Antibody variants against a HigA2-like helix-turn-helix protein

A largely helical surface that mixes hydrocarbon side chains with charged and polar ones poses a chemical problem. Covering the hydrocarbon is favorable, but it also strips water from the polar neighbors, which then need new partners. An antibody Fv faced such a site on a bacterial HigA2-like helix-turn-helix domain-containing protein. All structures and binding outcomes here were predicted by computation, and none came from an assay.

The target sequence was: MTDLKISKGSANVFADLGFGPQESQNLLLRSQTMVALVQWFHASGLTQAVAAKTLGVTQPRLNQLLKGKIEIFSLDALVNMATSAGMRVGLSIRPQTSVKVRTAAPAKRAPNTKQGLRAAG

The starting antibody was: VH: QVQLVQSGAEVKKPGSSVKVSCKASGYTFTRYNIEWVRQAPGQGLEWMGIINPLLGITDYNQRFKGRVTITADESTSTAYMELSSLRSEDTAVYYCARTLGGWLGGLALWGQGTLVTVSS VL: DIVMTQTPLSLSVTPGQPASISCRSSQSLFSPGLPQSLHWYLQKPGQSPQLLIYEVSNRASGVPDRFSGSGSGTDFTLKISRVEAEDVGVYYCMQTFGKTLTFGQGTKLEIK

Modelled complex:
């Protein structure tokens, strides 16, 4: 289960930052997984070199994760890292409670829609 | 106008701490990382650390060995850098800077700098 | 840490002439499928640094097209096609690839 934030209020802070609905959901999941990995690393007592091997990434790649650079990590990569760290990753999928679908009109992204975050590739 | 405005110059004694503020305006504070860089008189630039203000994730240059703490306050759009156990060689101009955004970009927006002088 | 080495450390240029600054990293900044995280800054006298070039070759907003960047791997170059009086200051390369972000030593550009 990835429903980590049980606080009241906005369901997705990335939507409030102006990301489209698809990107906002992806960013939310990536950020939750990323925070869990950072917390795991600090609790582990491992050196960055050993932790990077445990996660199956290079040490420079781990450095970017520890700097909170969401945009350069895909959800797939983060889930694989979490699994390698011994975490159980669950996904809860539910219908949206409100459909403010301005589907074809994330016009803020329209200026040649390279990602709003330079992320995750 | 998009800008970072830092707190004023400080004079400190060895062994004390300093906390420099960096107030962001004109953009969404939590959407970009804030990094801290210092420059000793007549010297080059030295990276101190980074914060993701949305997630609270921080990372630091190991040369400071835990003497630096970087925090952010969303409600005031302000980042802070605290350097403890000050030494005379910590005399420098301290800058905050915001990333360009996107993939592995540089530091696009810089504060005006804060001179911290450490003398007995 | 990745060491960034600039040459020359000082450069004196007649106005209107070209200038070239080299930056070498102690390890490759290349990662397949990603832009290389090498950036150039100018610090004019008495000012904060300002971004000139990001990710090797992209000019920051407001930077004149007489500035260009190139390179790959461990070797990078900043070129100024025609130096003007306003270009005086110290130029730094900086990498954002490694564990610790590091700058070159700086190259001081002066007008003859």
């Amino acid at each position: 289960m990835t429903d980590l934030k049980i606080s009241k209020g906005s369901a997705n802070v990335f939507a409030d930052l102006g990301f489209g609905p698809q990107e906002s959901q992806n960013l939310l999941l990536r950020s939750q997984t990323m925070v869990a990995l950072v917390q795991w690393f600090h609790a582990s007592g491992l050196t960055q070199a050993v932790a990077a091997k445990t996660l199956g990434v290079t040490q420079p790649r781990l450095n970017q994760l520890l700097k909170g650079k969401i945009e350069i990590f895909s959800l797939d990569a983060l889930v694989n890292m979490a699994t390698s760290a011994g975490m159980r990753v669950g996904l809860s999928i539910r219908p949206q409670t409100s459909v403010k679908v301005r589907t074809a009109a994330p016009a803020k992204r329209a200026p040649n829609t390279k990602q709003g975050l330079r992320a995750a590739g | 106008q998009v800008q970072l405005v830092q707190s004023g110059a400080e004079v400190k004694k060895p062994g004390s701490s300093v906390k420099v503020s960096c107030k962001a305006s004109g953009y969404t504070f939590t959407r970009y990382n804030i990094e801290w860089v210092r420059q000793a008189p007549g010297q080059g630039l030295e990276w101190m650390g980074i914060i993701n203000p949305l997630l609270g994730i921080t990372d630091y240059n190991q040369r400071f060995k835990g003497r630096v703490t970087i925090t952010a306050d969303e409600s005031t759009s302000t980042a802070y850098m605290e350097l403890s156990s000050l030494r005379s060689e910590d005399t420098a101009v301290y800058y905050c800077a915001r990333t360009l955004g996107g993939w592995l970009g540089g530091l696009a927006l810089w504060g005006q700098g804060t001179l911290v002088t450490v003398s007995s | 840490d990745i060491v960034m080495t600039q040459t020359p450390l000082s450069l004196s240029v007649t106005p209107g002439q070209p200038a070239s600054i080299s930056c070498r990293s102690s390890q490759s900044l290349f990662s397949p499928g990603l832009p290389q995280s090498l950036h150039w800054y100018l610090q004019k006298p008495g000012q904060s640094p300002q971004l000139l070039i990001y990710e090797v070759s992209n000019r920051a907003s407001g930077v004149p097209d007489r500035f260009s960047g190139s390179g790959s791997g461990t070797d990078f170059t900043l070129k100024i096609s025609r130096v003007e009086a306003e270009d005086v200051g110290v130029y730094y390369c900086m990498q954002t690839f490694g564990k610790t972000l590091t700058f070159g030593q700086g190259t001081k550009l002066e007008i003859k």

Antibody residues are marked VH or VL, and numbering is sequential along each chain, without a standard antibody scheme. Each variant was made from, and compared with, the best design up to that point, called the baseline. The first baseline, the starting antibody, could not be placed on the target with confidence.

Variant 1. VL G98E+K99V added an acid and removed a base in CDR-L3, where the original residues had no reliable contacts to inspect. Predicted binding was weaker, and the baseline stayed. The variant's placement was also uncertain, so the structure offered no explanation.

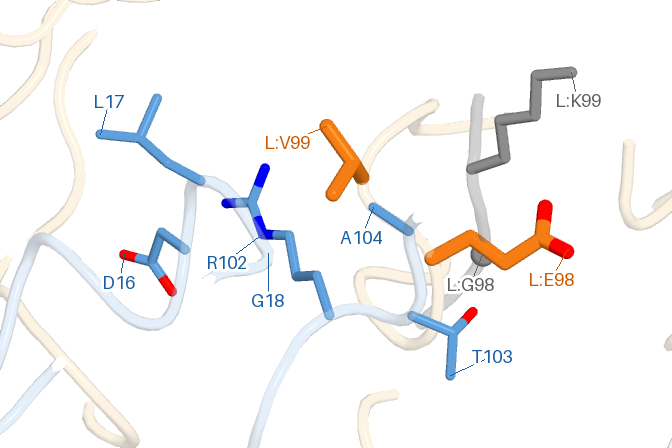
VL G98E+K99V is shown near target D16, L17 and R102, with the old binder overlaid on the new pose, old side chains in gray, new ones in orange and target residues in blue. Only one of the repeated predictions is pictured each time, with dashes for its possible hydrogen bonds; a bond that most other predictions lack is treated as absent in the text.

Variant 2. VH W103L + VL Y54W removed a tryptophan from CDR-H3 and put one in the framework, again at positions with no known partners. The pair was predicted to be damaging and was dropped. No dependable binding mode emerged, and neither mutation could be blamed alone.

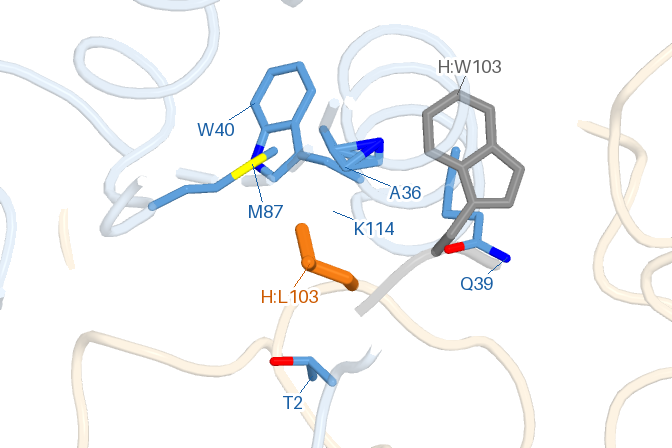
VH W103L appears near target A36, Q39 and W40, with the old binder overlaid on the new pose.

Variant 3. VH L100G + VL S31D removed a side chain from CDR-H3 and added a carboxylate to CDR-L1. Neither old residue had contacts that could be assigned. Predicted binding was far stronger, and both mutations entered the baseline. The antibody now had a defined position, in which VL D31 lay against target T58 and hydrogen-bonded to it, while VH G100 made no persistent contact. Aspartate is a good acceptor for a threonine hydroxyl, and glycine may have relieved crowding or let its loop bend differently, but their contributions were not separated.

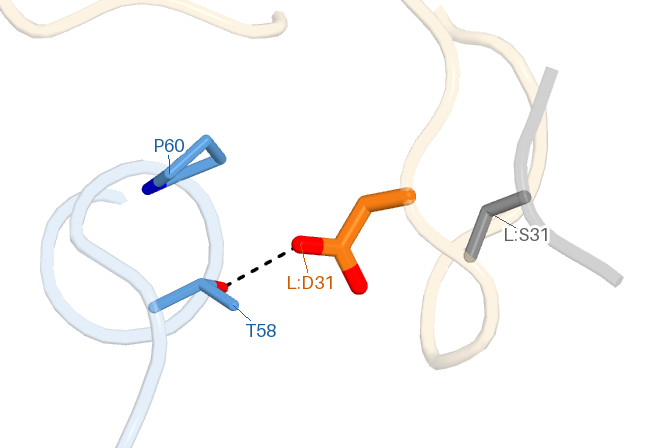
VL S31D is shown with target T58 and P60.

Variant 4. VH T30W+G101Y placed large aromatics where the threonine had grazed target L17 and the glycine had grazed target E71. Predicted binding was greatly reduced, so the baseline was kept. The antibody could no longer be placed reliably. Perhaps there was too little room for one of the rings, or CDR-H3 needed the glycine's flexibility.

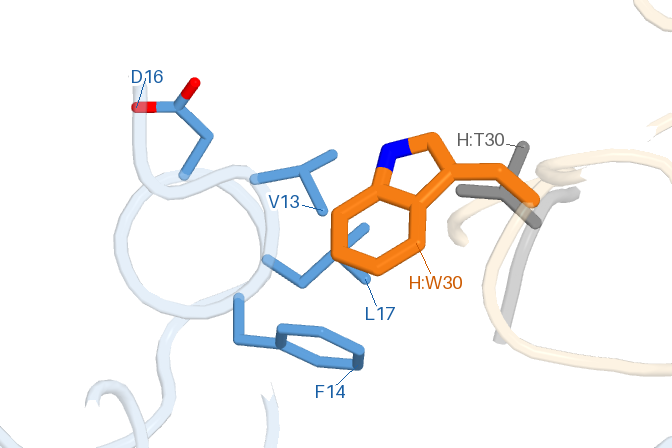
VH T30W is overlaid on the earlier pose beside target V13, F14, D16 and L17.

Variant 5. VH L104N + VL D31Y changed a leucine that rested against target K69, E71 and I72, along with the aspartate bonded to target T58. This combination was predicted to be severely damaging and was set aside. It left no trustworthy pose. Asparagine offers less nonpolar surface than leucine, and tyrosine is much bulkier than aspartate, so either contact could have been disrupted.

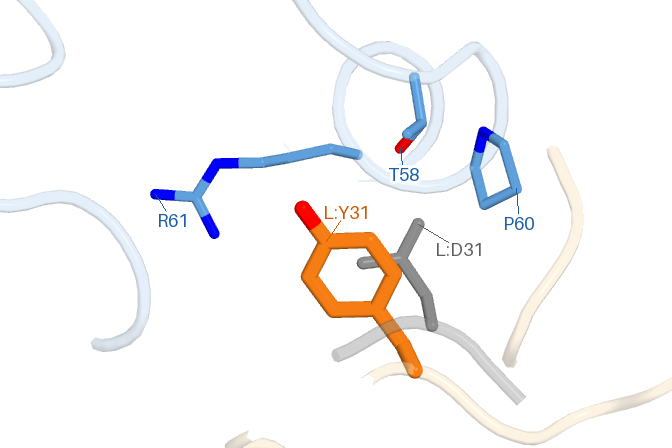
VL D31Y is overlaid on the earlier pose beside target T58, P60 and R61.

Variant 6. The single mutation VL L101D replaced a CDR-L3 leucine that lay against target K67. Predicted binding improved, and the aspartate was carried forward. It formed a salt bridge with that lysine, which also gained a hydrogen bond from the backbone of VL G98, while VL L34 met target R61. The likely benefit was that a carboxylate could pair with the lysine's charged tip, as leucine could not, perhaps helping the nearby loops settle.

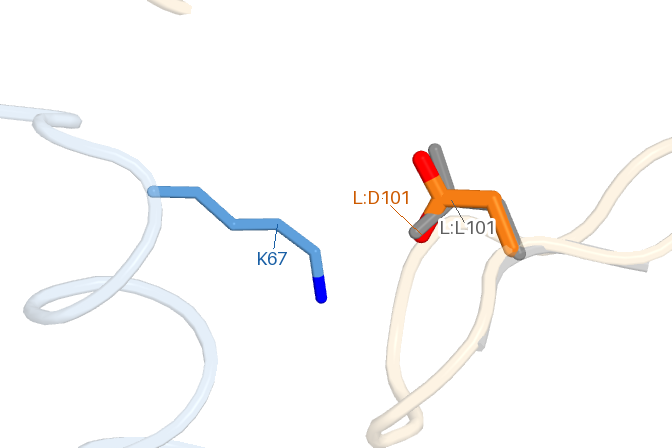
VL L101D is shown with target K67.

Variant 7. VH G102N added an amide side chain at a position that only brushed target E71 and A119. Predicted binding was essentially unchanged, and the baseline retained glycine. The asparagine made glancing contact with target F19 and E71, and VH R31 gained a hydrogen bond to the backbone of target L17. Meanwhile VH W103 lost its hold on target E71, and the VL D101 salt bridge opened. Gains and losses may have roughly canceled.

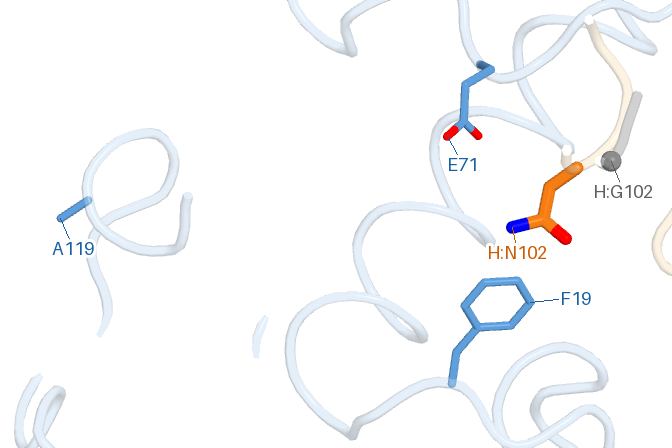
VH G102N appears with target F19, E71 and A119.

Variant 8. VH L55N+W103F altered two hydrophobic contacts. The CDR-H2 leucine had touched target S31, V35 and I70. The tryptophan had covered target F14, F19, I70 and E71, with a hydrogen bond from its backbone to the last of these. Predicted binding was weaker, and neither mutation was kept. In a shifted pose, VH N55 hydrogen-bonded to target S31 and still touched V35, but VH F103 had no lasting contact, and VH N33 and W47 let go of target K67. The smaller ring probably could not span the same patch, although the loss of leucine may also have mattered.

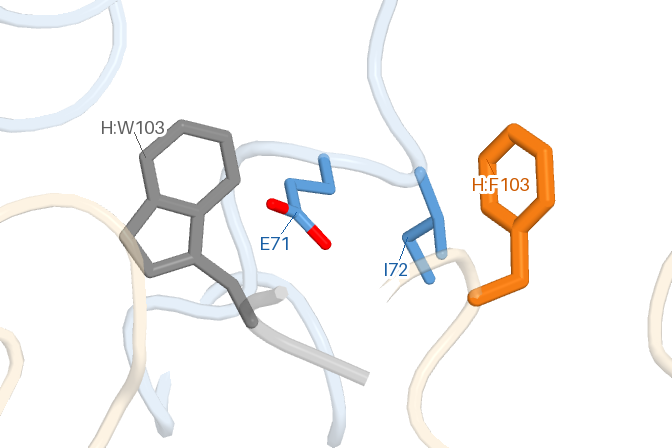
VH W103F is shown near target E71 and I72, with the old binder overlaid on the new pose.

Variant 9. VH L104K + VL N58D changed the leucine beside target K69, E71 and I72, and a CDR-L2 asparagine with no regular target partner. The pair was predicted to be advantageous and joined the baseline. The lysine kept the leucine's contacts, presumably through its hydrocarbon stem, while VL D58 remained unengaged. Elsewhere VH R31 formed a salt bridge with target E71 and VH W103 reached target L17, although the VL D101 bridge and the contact of VH I57 with target M34 were lost. Positive charge near the target glutamate plausibly helped, but an indirect effect of VL D58 could not be excluded.

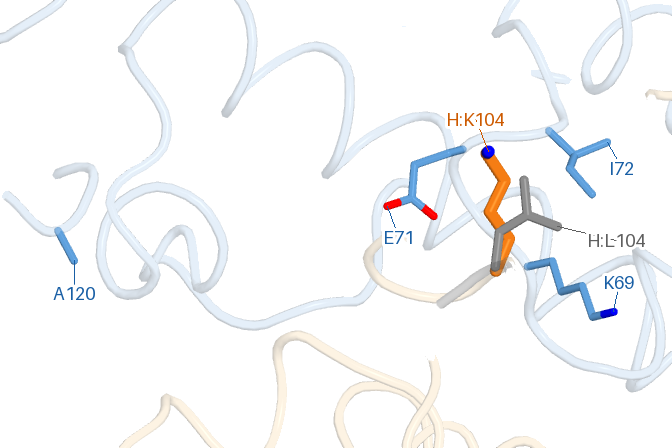
VH L104K is shown with target K69, E71 and I72.

Variant 10. VH G102P + VL F97L replaced a glycine at the fringe of target E71 and a phenylalanine that leaned on target P60 while its backbone bonded to target N63 and Q64. Predicted binding was reduced, leaving the baseline in place. Both new residues preserved those contacts, and some packing was gained elsewhere. However, VH R31 lost its salt bridge, VH L55 left target I70, and VH I57 left target K67. A stiffer loop or the missing ring may have altered the fit at a distance.

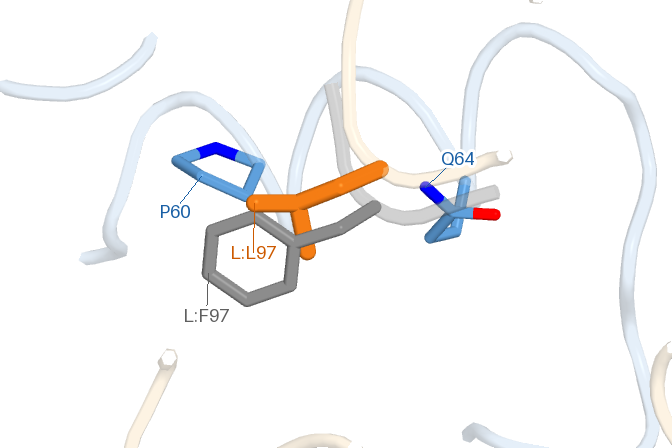
VL F97L appears with target P60 and Q64.

Variant 11. VH K104L + VL K99L exchanged two lysines for leucines. The first had contacted target K69, E71 and I72, and the second had touched target Q48 and bonded through its backbone to target K67. The result was weaker predicted binding, so both lysines stayed. The leucines reproduced these contacts, but the bridge from VH R31 to target E71 disappeared. That bridge had arrived with VH K104 and now left with it, suggesting that the lysine supported it, though a second mutation was present each time.

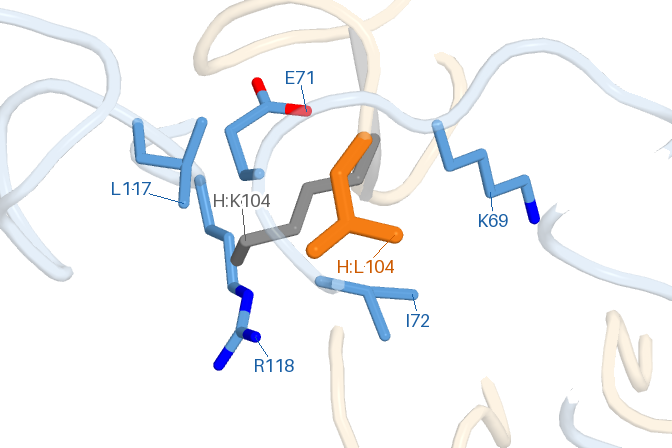
VH K104L is shown near target K69, E71 and I72, with the old binder overlaid on the new pose.

Variant 12. VH I57T + VL G33Y changed an isoleucine seated against target V38, K67 and G68, and a glycine whose backbone bonded to target R61. Together they were predicted to be damaging and were not retained. The pose moved, with the threonine touching only target V38 and the tyrosine lying against target R61 without the hydrogen bond. VL F97 also lost its bond to target N63, although the VL D101 bridge returned. Reduced packing and disturbed backbone bonding were both plausible causes.

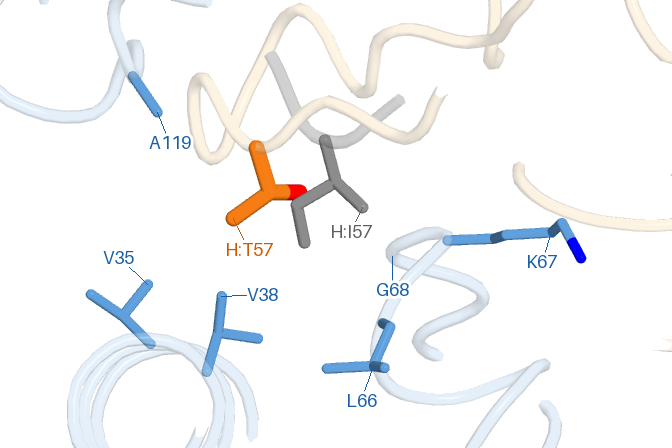
VH I57T is shown with target V35, V38, K67 and G68.

Variant 13. VH G101N+W103S put polar residues in place of a glycine that skimmed target E71 and the tryptophan that contacted target F14, L17, F19, I70 and E71. Predicted binding was reduced, and the baseline held. Neither new residue engaged the target steadily. The antibody shifted, and VH R31 traded target E71 for E23. As in variant 8, a smaller residue at VH 103 abandoned the hydrophobic patch, which probably contributed to the loss.

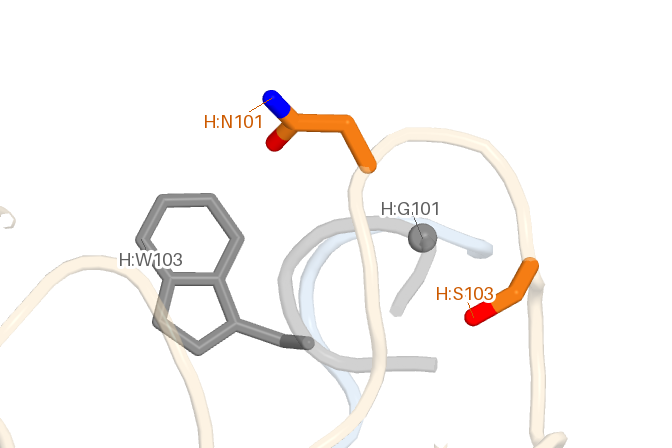
VH G101N+W103S is shown with the old binder overlaid on the new pose and no target residue close enough to draw.

Variant 14. VH L55M + VL F97N replaced the leucine against target S31, V35 and I70, and the phenylalanine against target P60. Predicted binding was much weaker, and the pair was discarded. Methionine touched target S31, M34, V35 and G68 but missed I70. Asparagine kept the contact with target P60 and the backbone bond to N63, but lost the bond to Q64. The VL D101 bridge reappeared, while those from VH R31 to target E71 and VH D59 to target K67 broke, and VH W103 left target F14. The cost seemed to be spread across the interface.

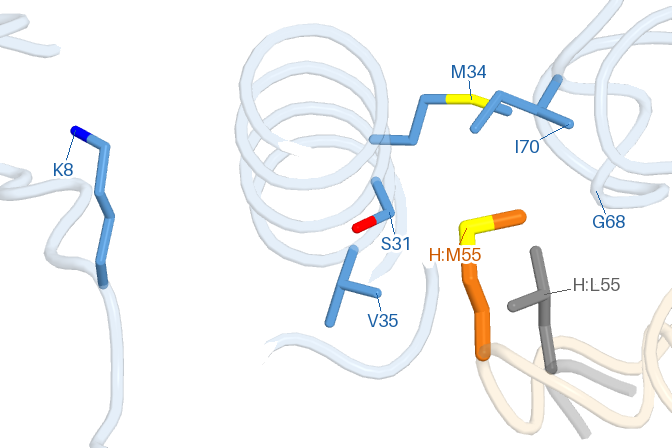
VH L55M appears with target S31, M34, V35, G68 and I70.

Variant 15. VH R31V changed only the CDR-H1 arginine that lay against target F19 and paired with target E71. It was predicted to be highly damaging, so arginine remained. Valine found hydrophobic partners in target V13, F14 and L17, but the pose shifted, separating VH N33 and W47 from target K67 and VH W103 from target L17. The new packing apparently could not replace the arginine's reach and charge.

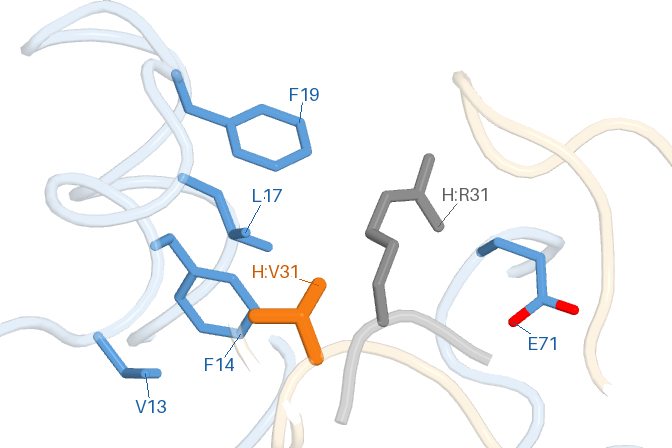
VH R31V is shown with target V13, F14, L17, F19 and E71.

Variant 16. VH T28M+N33W enlarged a threonine that touched target L17 and an asparagine that hydrogen-bonded to the backbone of target K67. Predicted binding was sharply reduced, and the baseline stood. With no reliable placement, the cause was uncertain, but a bulky indole would be unlikely to reproduce the small amide's bonding geometry.

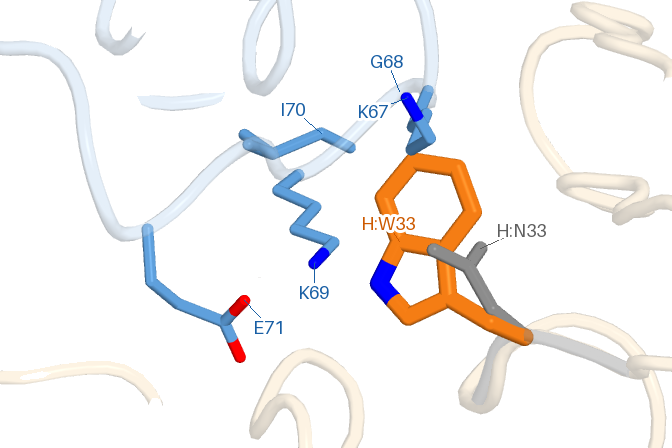
VH N33W is overlaid on the earlier pose beside target K67, G68 and K69.

The best design overall was variant 9, carrying VH L100G+L104K and VL S31D+N58D+L101D. It had a confidently modelled interface and far stronger predicted binding than the start.

Its sequence was: VH: QVQLVQSGAEVKKPGSSVKVSCKASGYTFTRYNIEWVRQAPGQGLEWMGIINPLLGITDYNQRFKGRVTITADESTSTAYMELSSLRSEDTAVYYCARTGGGWKGGLALWGQGTLVTVSS VL: DIVMTQTPLSLSVTPGQPASISCRSSQSLFDPGLPQSLHWYLQKPGQSPQLLIYEVSDRASGVPDRFSGSGSGTDFTLKISRVEAEDVGVYYCMQTFGKTDTFGQGTKLEIK

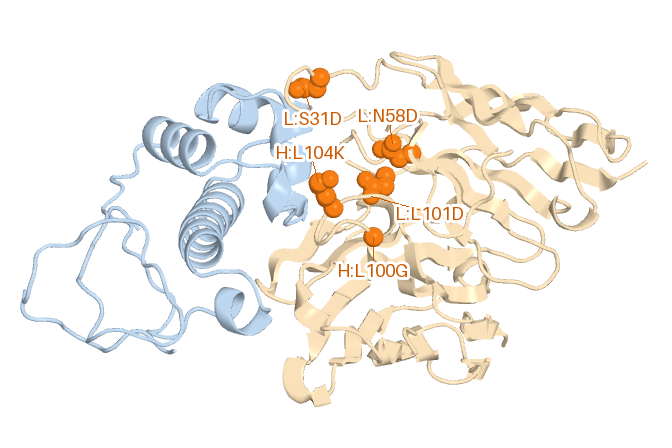
The whole final complex is shown with the target in pale blue, the antibody in pale orange and side chains that differ from the start as orange spheres.

The predictions favored a binder that combined broad hydrophobic cover with well-placed charges. Tryptophan at VH 103 spanned the patch around target F14, L17, F19 and I70, while aliphatic VH L54, L55 and I57 extended the cover to target V13, V35 and V38. Near target E71, long basic side chains were preferred: arginine at VH 31, supported by a single mutation, and less certainly lysine at VH 104.

Target K67 was a hub, enclosed by VH W47, I50 and I57, paired with VH D59, and hydrogen-bonded by VH N33 and the backbone of VL K99. Aspartate was favored over leucine at nearby VL 101, although its salt bridge was absent from the final model. Along target T58 to Q64, the favored arrangement had aspartate at VL 31, glycine at VL 33, hydrophobic VL L34 and F97, and backbone hydrogen bonds from CDR-L3.

The predictions also favored keeping glycine at VH 100 to 102, with asparagine tolerated at 102. They argued against large aromatics at VH 30, 33 and 101 or VL 31 and 33, against shrinking VH W103, and against polar replacements for the CDR-H2 hydrophobics, though these warnings rested on paired mutations. The most direct warning was against trading the arginine at VH 31 for a short hydrophobic side chain.